Student: The target is a zinc-binding protein from the Asgard group, with this sequence: MSAKKVYILPCSGVGKVFGSIGREASYIVVNELAKEKAKISCLPLVVKGKKELIDDIKDNHVIVVDGCPAKCSYNDVKAATGKEPEGQFLSTEVVKYNRDLKPEPNILPMGDNAKKLSRMFAENIKKKVDEILDSDKKGDE

The starting antibody Fv, numbered sequentially along each chain, is: VH: EVQLVESGGGLVQPGGSLRLSCAASGFTFSLYEMNWVRQAPGKGLEWVSWISTNEIYRYYADSVKGRFTISRDNAKNSLSLQMNSLRDEDTAVYYCAREPGPYESDGEEVWGQGTTVTVSS VL: DIQMTQSPSSVSASVGDRVTITCRASQGIDDFLAWYQQKPGKAPKFLIYAGSNLASGVPSRFSGSGSGTDFTLTISSLQPEDFATYYCLQQLFLPYTFGGGTKVEIK

The two are predicted to dock like this:
Amino acid sequence: MSAKKVYILPCSGVGKVFGSIGREASYIVVNELAKEKAKISCLPLVVKGKKELIDDIKDNHVIVVDGCPAKCSYNDVKAATGKEPEGQFLSTEVVKYNRDLKPEPNILPMGDNAKKLSRMFAENIKKKVDEILDSDKKGDE
Amino acid sequence: EVQLVESGGGLVQPGGSLRLSCAASGFTFSLYEMNWVRQAPGKGLEWVSWISTNEIYRYYADSVKGRFTISRDNAKNSLSLQMNSLRDEDTAVYYCAREPGPYESDGEEVWGQGTTVTVSS
Amino acid sequence: DIQMTQSPSSVSASVGDRVTITCRASQGIDDFLAWYQQKPGKAPKFLIYAGSNLASGVPSRFSGSGSGTDFTLTISSLQPEDFATYYCLQQLFLPYTFGGGTKVEIK
Repeated sequence: MSAKKVYILPCSGVGKVFGSIGREASYIVVNELAKEKAKISCLPLVVKGKKELIDDIKDNHVIVVDGCPAKCSYNDVKAATGKEPEGQFLSTEVVKYNRDLKPEPNILPMGDNAKKLSRMFAENIKKKVDEILDSDKKGDE
Repeated sequence: EVQLVESGGGLVQPGGSLRLSCAASGFTFSLYEMNWVRQAPGKGLEWVSWISTNEIYRYYADSVKGRFTISRDNAKNSLSLQMNSLRDEDTAVYYCAREPGPYESDGEEVWGQGTTVTVSS
Repeated sequence: DIQMTQSPSSVSASVGDRVTITCRASQGIDDFLAWYQQKPGKAPKFLIYAGSNLASGVPSRFSGSGSGTDFTLTISSLQPEDFATYYCLQQLFLPYTFGGGTKVEIK
């Protein structure tokens, strides 16, 4: 019985930097801040309904990360798995809160403000990862 | 039907406190950022406060910062505004408003009908 | 804070007139601009989001345009029910800020 992990499922987001912030933050969480605790996956595979992935997502915790009001990741994950995500993060929330860091419109490469916002956003997501996993430990006790 | 209903307004003396509530129905409340907006008699609209979907961020207009506290209970589909140290200039109709959120394919802002706060000696 | 300068503050117009209302942001807000209509004693009614998209049930005589700093609300042929006060709101950065409003009155 391996410990549950937290899937971080970002929306692809196109046309605006807000999607890039969400994806970059998700990679920071999985590769740096919550290594070994968090996993990332490709939203198109979730939509396609790849059985092994869907089953694994159902057996683990889920955080969705969206970059626009359409909430593509939330909707796609819910439709494909029936699972209610334990966390939802909108990159626009971190942008609107941090008015001094207006993100550059560049999608590739990302500008310095967008990179700073991505790291701040990743810290918020990481905190939720820890909260979810601490609830597992508390429930086990 | 998507609905927001404010309550808790009333008459209060300067320096007093009130707690406003906003009951949400007809949509998945936890998916939406929420706002309080007010309008003093004969004046324009003034944004008061915002809260993120997951409560990580709260933000306030300078005119209310330190006196007002926005909160939400996603399990109970409710938004609250705790107003302390009320002043005459806080007299207004207070609206709760849902930001756009597309899950139910609405995508649109929704406003309540408002609750009146009067701060008067 | 982002200052929203809305003009004119009022306009007198007749039924059938074309009415144009502008908002200028003190810095770029991309397309994060909404328009609202408000009649006396009523809650604001949501008209336009993201600068140019009509909300559900809003008549096609309303249109919005602009991005960046300069935004326009146009009523192509004013109707009796359109006499109201109109507000813009920027929603890219907190604190959100409303324009000062434009009262559209019967001539």

Tutor: All the structures and binding outcomes here come from computation rather than measurement.

Student: What does VH Pro102Trp do?

Tutor: It ranks better and is kept. In CDR-H3, proline rests against target Pro69, and so does tryptophan, whose broad ring may cover it more fully. The gain comes although VL Asp30 loses its salt bridge to target Lys16 and VL Leu92 leaves target Phe18.

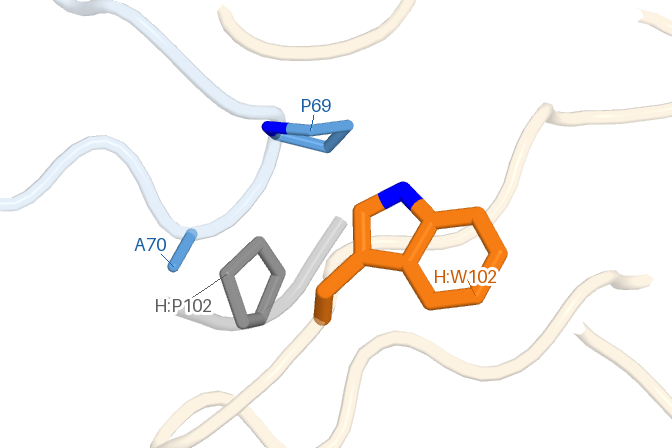
VH Pro102Trp near target Pro69 and Ala70, with the old binder overlaid on the new pose, the old side chain gray, the new one orange and target residues blue. Throughout, dashed lines are the polar contacts of just the one model drawn; the description keeps to bonds found in a majority of the models.

Student: What about VH Trp102Tyr/VL Leu92Ile?

Tutor: Predicted binding is about the same, so neither change is kept. Tyrosine still lies against target Pro69, suggesting that another aromatic ring can serve. In CDR-L3, leucine only grazes target Lys96 and Lys102, and isoleucine just Lys96. A backbone hydrogen bond from VL Gly28 to target Lys102 disappears.

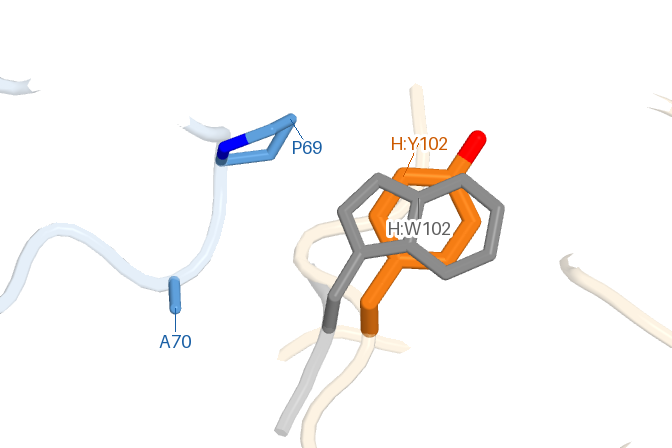
VH Trp102Tyr beside target Pro69 and Ala70.

Student: And VH Asn54Phe/Tyr103Val?

Tutor: Computed binding goes down. In CDR-H2, asparagine brushes target Gln88, Phe89 and Glu93, whereas phenylalanine settles on Gly87. In CDR-H3, valine retains tyrosine's contact with target Ala70. These contacts don't reveal which change hurts.

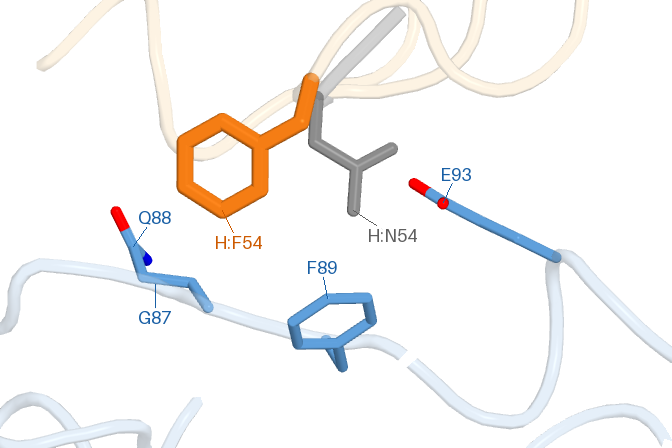
VH Asn54Phe with target Gly87, Gln88, Phe89 and Glu93.

Student: How does VH Tyr59Ile fare?

Tutor: It ranks far worse than the best design so far. This CDR-H2 tyrosine lies against target Tyr97, and with isoleucine the antibody cannot be placed reliably. A short, branched side chain probably cannot replace the contact between two rings.

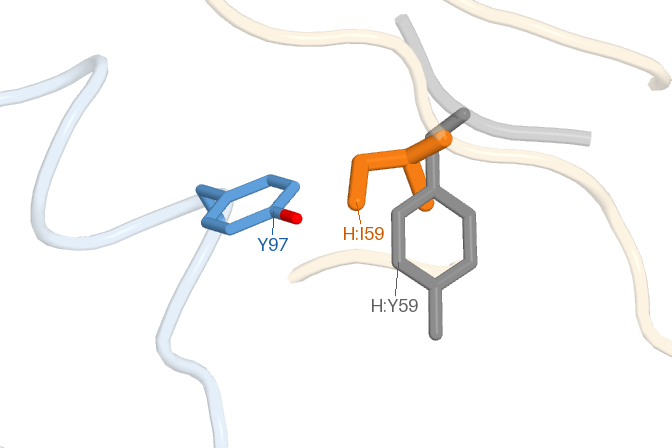
VH Tyr59Ile next to target Tyr97.

Student: What happens with VH Tyr59Phe/VL Phe32Leu?

Tutor: Predicted binding is much weaker, with no dependable pose. VH position 59 keeps a ring for target Tyr97 but loses its hydroxyl, while CDR-L1 loses the ring that meets target Phe18. Either loss, or both, could be responsible.

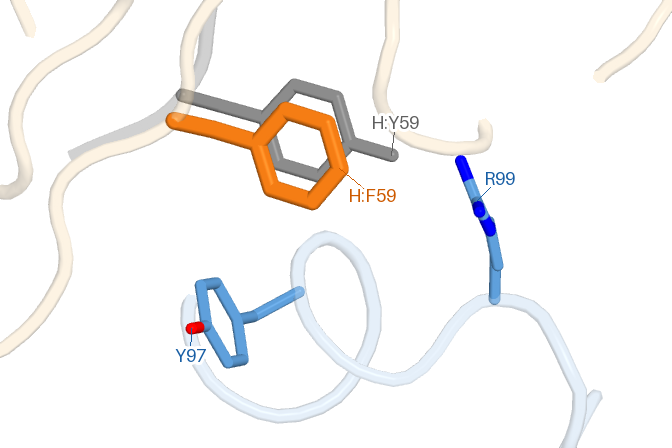
VH Tyr59Phe with target Tyr97 and Arg99.

Student: What comes of VL Leu94Val?

Tutor: The modelled interface improves, and valine carries forward. This CDR-L3 residue keeps its backbone-to-backbone hydrogen bond with target Lys96 and its packing against Tyr97, though it stops packing against Lys96 in this design. Valine branches close to the backbone, which may steady the loop in a shape suited to that bond.

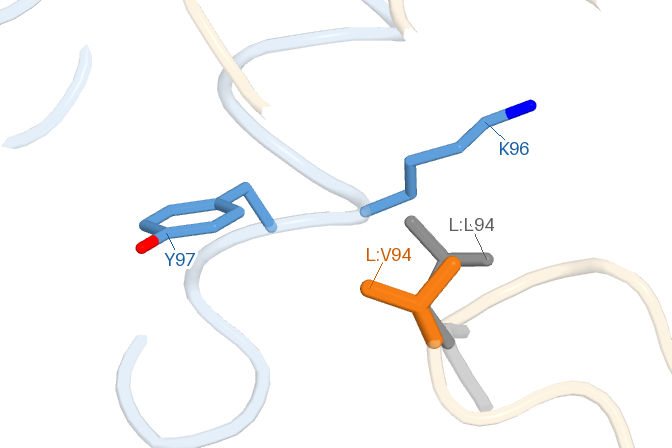
VL Leu94Val beside target Lys96 and Tyr97.

Student: And VL Val94Gly, at the same position?

Tutor: By the model, it is far less likely to bind. No trustworthy pose emerges. Glycine could still offer a backbone bond to target Lys96, but it has no side chain for Tyr97 and probably loosens the loop. So valine's advantage seems to involve more than being small.

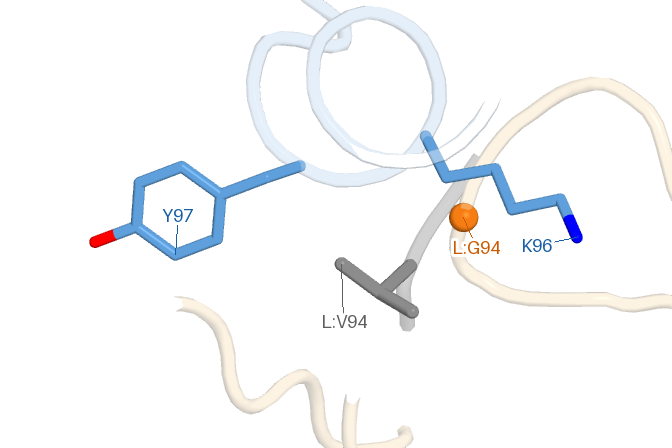
VL Val94Gly beside target Lys96 and Tyr97.

Student: What is the effect of VL Phe93Asp?

Tutor: Computed binding drops sharply, leaving the pose uncertain. This CDR-L3 phenylalanine nestles against target Val95, Lys96, Arg99 and Lys102. Those positive charges might seem to invite aspartate, but lysine and arginine also have long hydrocarbon stems, which apparently suit a broad ring better.

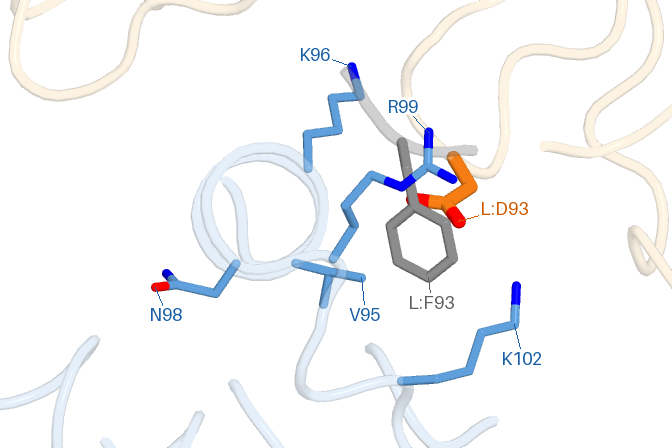
VL Phe93Asp among target Val95, Lys96, Asn98, Arg99 and Lys102.

Student: How about VH Ile56Leu/VL Phe32Gly?

Tutor: That design ranks worse. In CDR-H2, leucine touches target Asn124 as isoleucine does, but glycine gives up the contact with target Phe18. Also lost are the VL Gly28 backbone bond to target Lys102, the VL Asp31 salt bridge to target Lys16 and VL Phe93's packing against target Val95. The missing ring is the likelier cause, though the changes aren't separated.

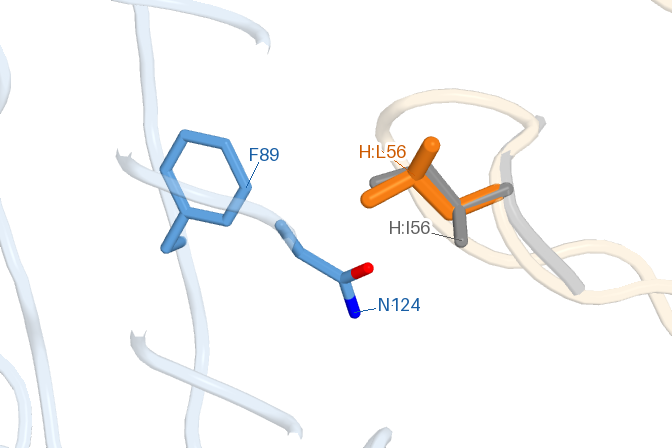
VH Ile56Leu near target Phe89 and Asn124.

Student: What does VH Leu31Tyr/VL Leu92Arg give?

Tutor: The modelled interface deteriorates badly, and no placement is convincing. In CDR-H1, leucine fits against target Lys71, Tyr74 and Gln88, with a backbone hydrogen bond to Lys71; tyrosine may be too bulky there. Arginine brings positive charge to a position that skims target Lys96 and Lys102, so repulsion is another possibility.

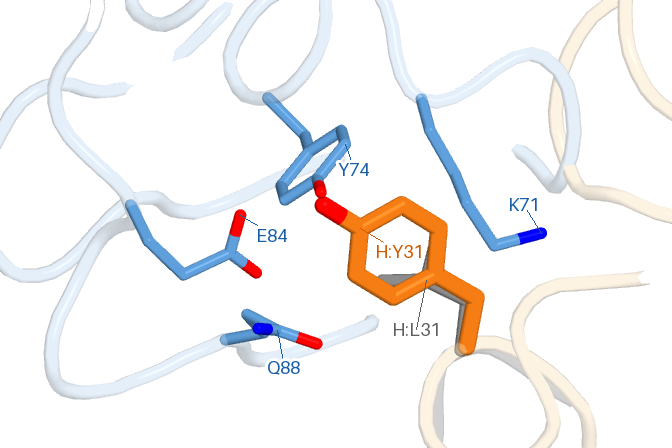
VH Leu31Tyr, overlaid on the earlier pose, with target Lys71, Tyr74, Glu84 and Gln88.

Student: And VH Glu33Asp/Tyr59Lys?

Tutor: It ranks far worse, without a reliable pose. Glu33 in CDR-H1 forms a salt bridge with target Lys96 while pressing against target Glu93. Aspartate keeps the charge but may fall short of Lys96. The other change removes the ring facing target Tyr97, so neither can take the blame alone.

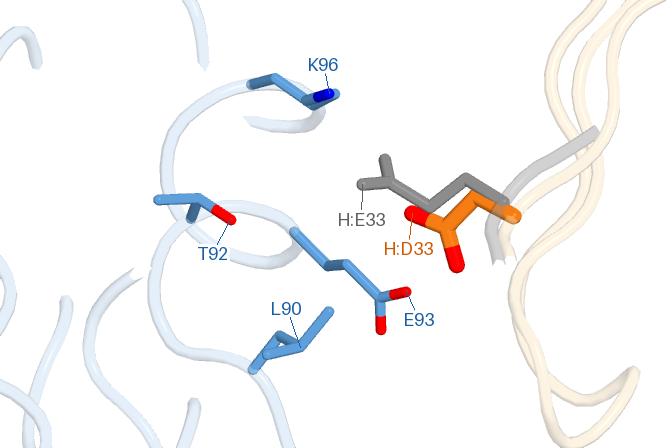
VH Glu33Asp, superposed on the earlier pose, with target Leu90, Thr92, Glu93 and Lys96.

Student: What about VH Glu33Asn alone?

Tutor: Predicted binding is far weaker, and the complex cannot be modelled with confidence. A neutral asparagine removes the like charge beside target Glu93, but also the salt bridge to target Lys96. Glutamate's charge and reach together seem to be worth more than any repulsion costs.

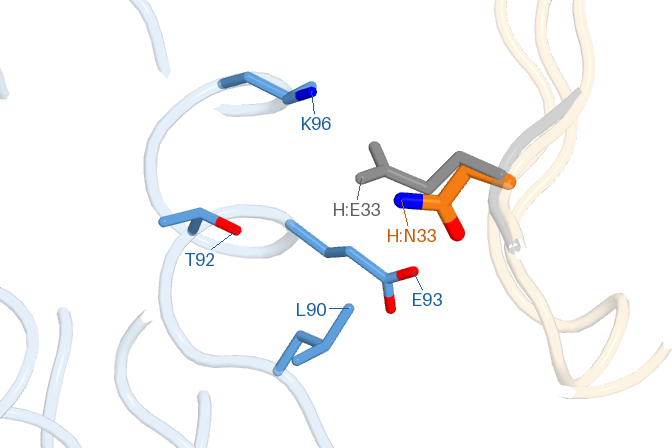
VH Glu33Asn, placed on the earlier pose, with target Leu90, Thr92, Glu93 and Lys96.

Student: How does VL Asp30Gln/Leu92Tyr compare?

Tutor: It is much less likely to bind, by the model. In the best design so far, Asp30 of CDR-L1 forms a salt bridge with target Lys102, which glutamine cannot do. VL Leu92 only brushes target Lys96 and Lys102, and tyrosine might crowd that edge. With the new pose uncertain, both explanations are tentative.

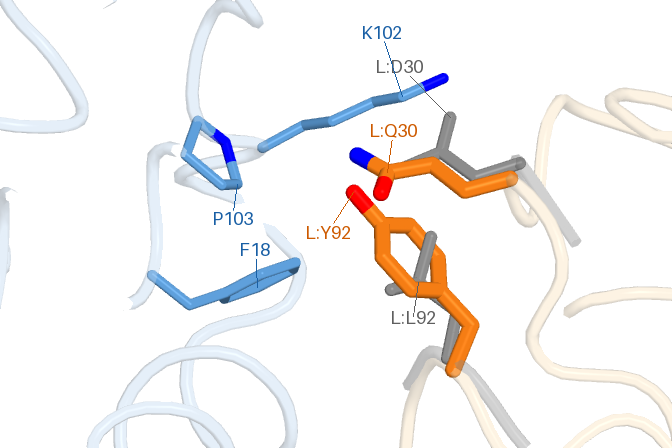
VL Asp30Gln/Leu92Tyr near target Phe18, Lys102 and Pro103.

Student: What happens with VH Arg58Ser/VL Phe93Tyr?

Tutor: Computed binding goes up, and both changes stay. Tyrosine preserves phenylalanine's contacts with target Val95, Lys96, Arg99 and Lys102, while serine in CDR-H2, like arginine, hardly reaches target Tyr97. VL Asp30 switches its salt bridge from target Lys102 to Lys16, VL Gln27 replaces Gly28 in hydrogen bonding to target Lys102, and VL Leu92 regains target Phe18. That rearrangement may help, but neither change can be credited separately.

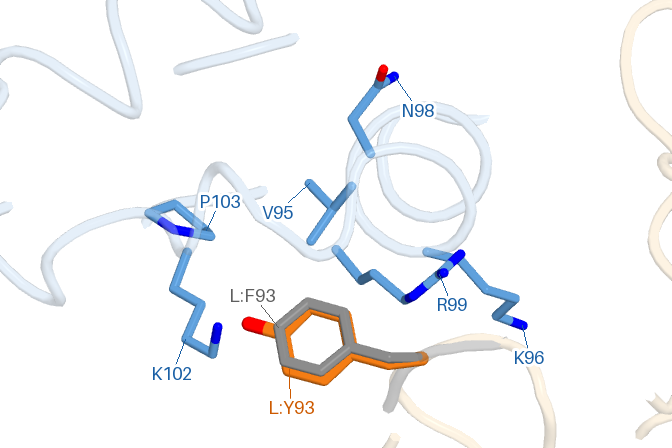
VL Phe93Tyr among target Val95, Lys96, Asn98, Arg99, Lys102 and Pro103.

Student: And VH Tyr103Gly/VL Ala55Gly?

Tutor: This ranks better and becomes the best design so far. Neither position, in CDR-H3 and CDR-L2 respectively, touches the target consistently before or after. However, VH Trp102 gains contact with target Ala70. A neighboring glycine may let the tryptophan settle differently, although the VL change could also contribute.

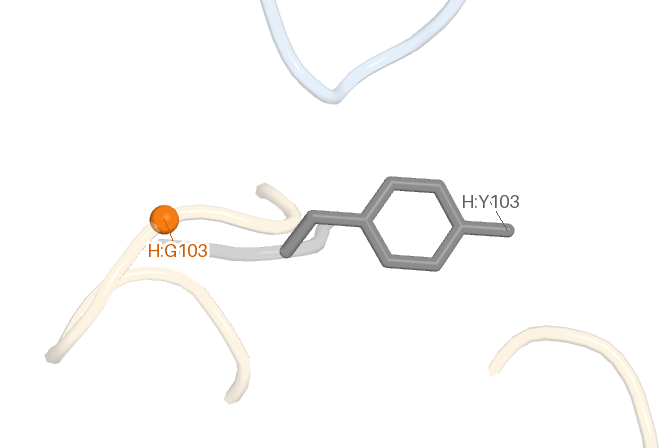
VH Tyr103Gly, with the old binder overlaid on the new pose and no target residue near enough to draw.

Student: What does VH Trp102Asn/VL Pro95Glu do?

Tutor: The modelled interface deteriorates greatly, with no credible pose remaining. Tryptophan spans target Cys68, Pro69 and Ala70, a patch that a small, polar asparagine probably covers poorly. VL Pro95 scarcely meets target Arg99, but it may hold CDR-L3 in shape, so its loss could matter too.

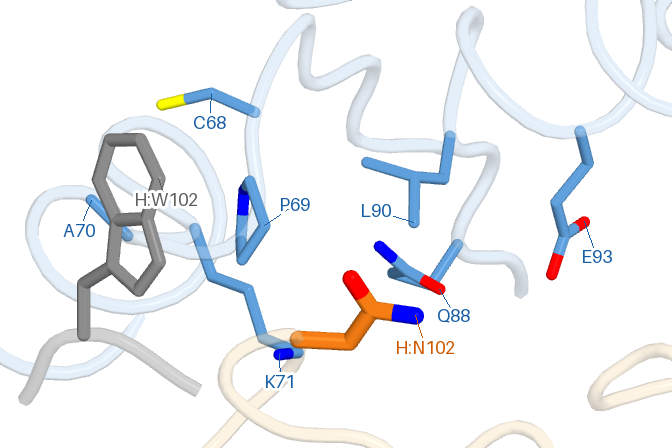
VH Trp102Asn, overlaid on the earlier pose, with target residues including Cys68, Pro69 and Ala70.

Student: How does VH Tyr57Phe turn out?

Tutor: Predicted binding is weaker, so tyrosine stays. The CDR-H2 ring still sits against target Glu93, Val94 and Tyr97, but the hydrogen bond to target Asn124 is gone. Since only the hydroxyl is removed, that bond is the likely explanation.

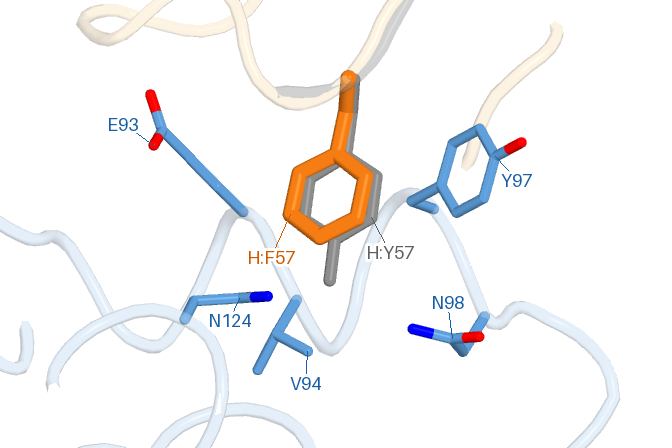
VH Tyr57Phe with target Glu93, Val94, Tyr97, Asn98 and Asn124.

Student: Which design is best overall?

Tutor: The one carrying VH Arg58Ser/Pro102Trp/Tyr103Gly and VL Ala55Gly/Phe93Tyr/Leu94Val. It ranks far better than the start, and its interface is predicted with confidence. Its sequence is: VH: EVQLVESGGGLVQPGGSLRLSCAASGFTFSLYEMNWVRQAPGKGLEWVSWISTNEIYSYYADSVKGRFTISRDNAKNSLSLQMNSLRDEDTAVYYCAREPGWGESDGEEVWGQGTTVTVSS VL: DIQMTQSPSSVSASVGDRVTITCRASQGIDDFLAWYQQKPGKAPKFLIYAGSNLGSGVPSRFSGSGSGTDFTLTISSLQPEDFATYYCLQQLYVPYTFGGGTKVEIK

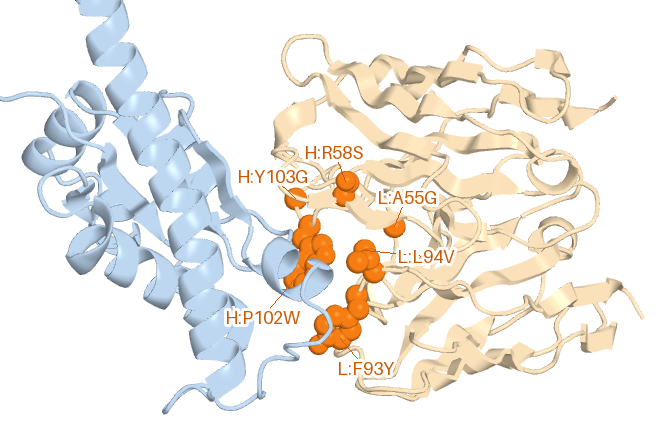
The whole final complex, with the target pale blue, the binder pale orange and side chains that differ from the start as orange spheres.

Student: So what does this target want from a binder?

Tutor: The predictions favor aromatic packing and well-placed polar groups around the target's helical stretch from Glu93 to Tyr97. That means tyrosine at VH 59 against target Tyr97, tyrosine at VH 57 with its hydroxyl for target Asn124, and glutamate at VH 33 for target Lys96. In CDR-L3, they favor a ring at VL 93 and a compact valine at VL 94, whose backbone bonds to target Lys96.

Around that core, they favor an aromatic residue at VH 102 over target Pro69. Less certainly, because the evidence comes from paired changes, they favor phenylalanine at VL 32 against target Phe18, leucine at VH 31, and acidic CDR-L1 residues near the target's lysines.

The changes to avoid, by the model, are replacing those rings with small or charged side chains, neutralizing VH Glu33, and putting glycine where a side chain packs against the target.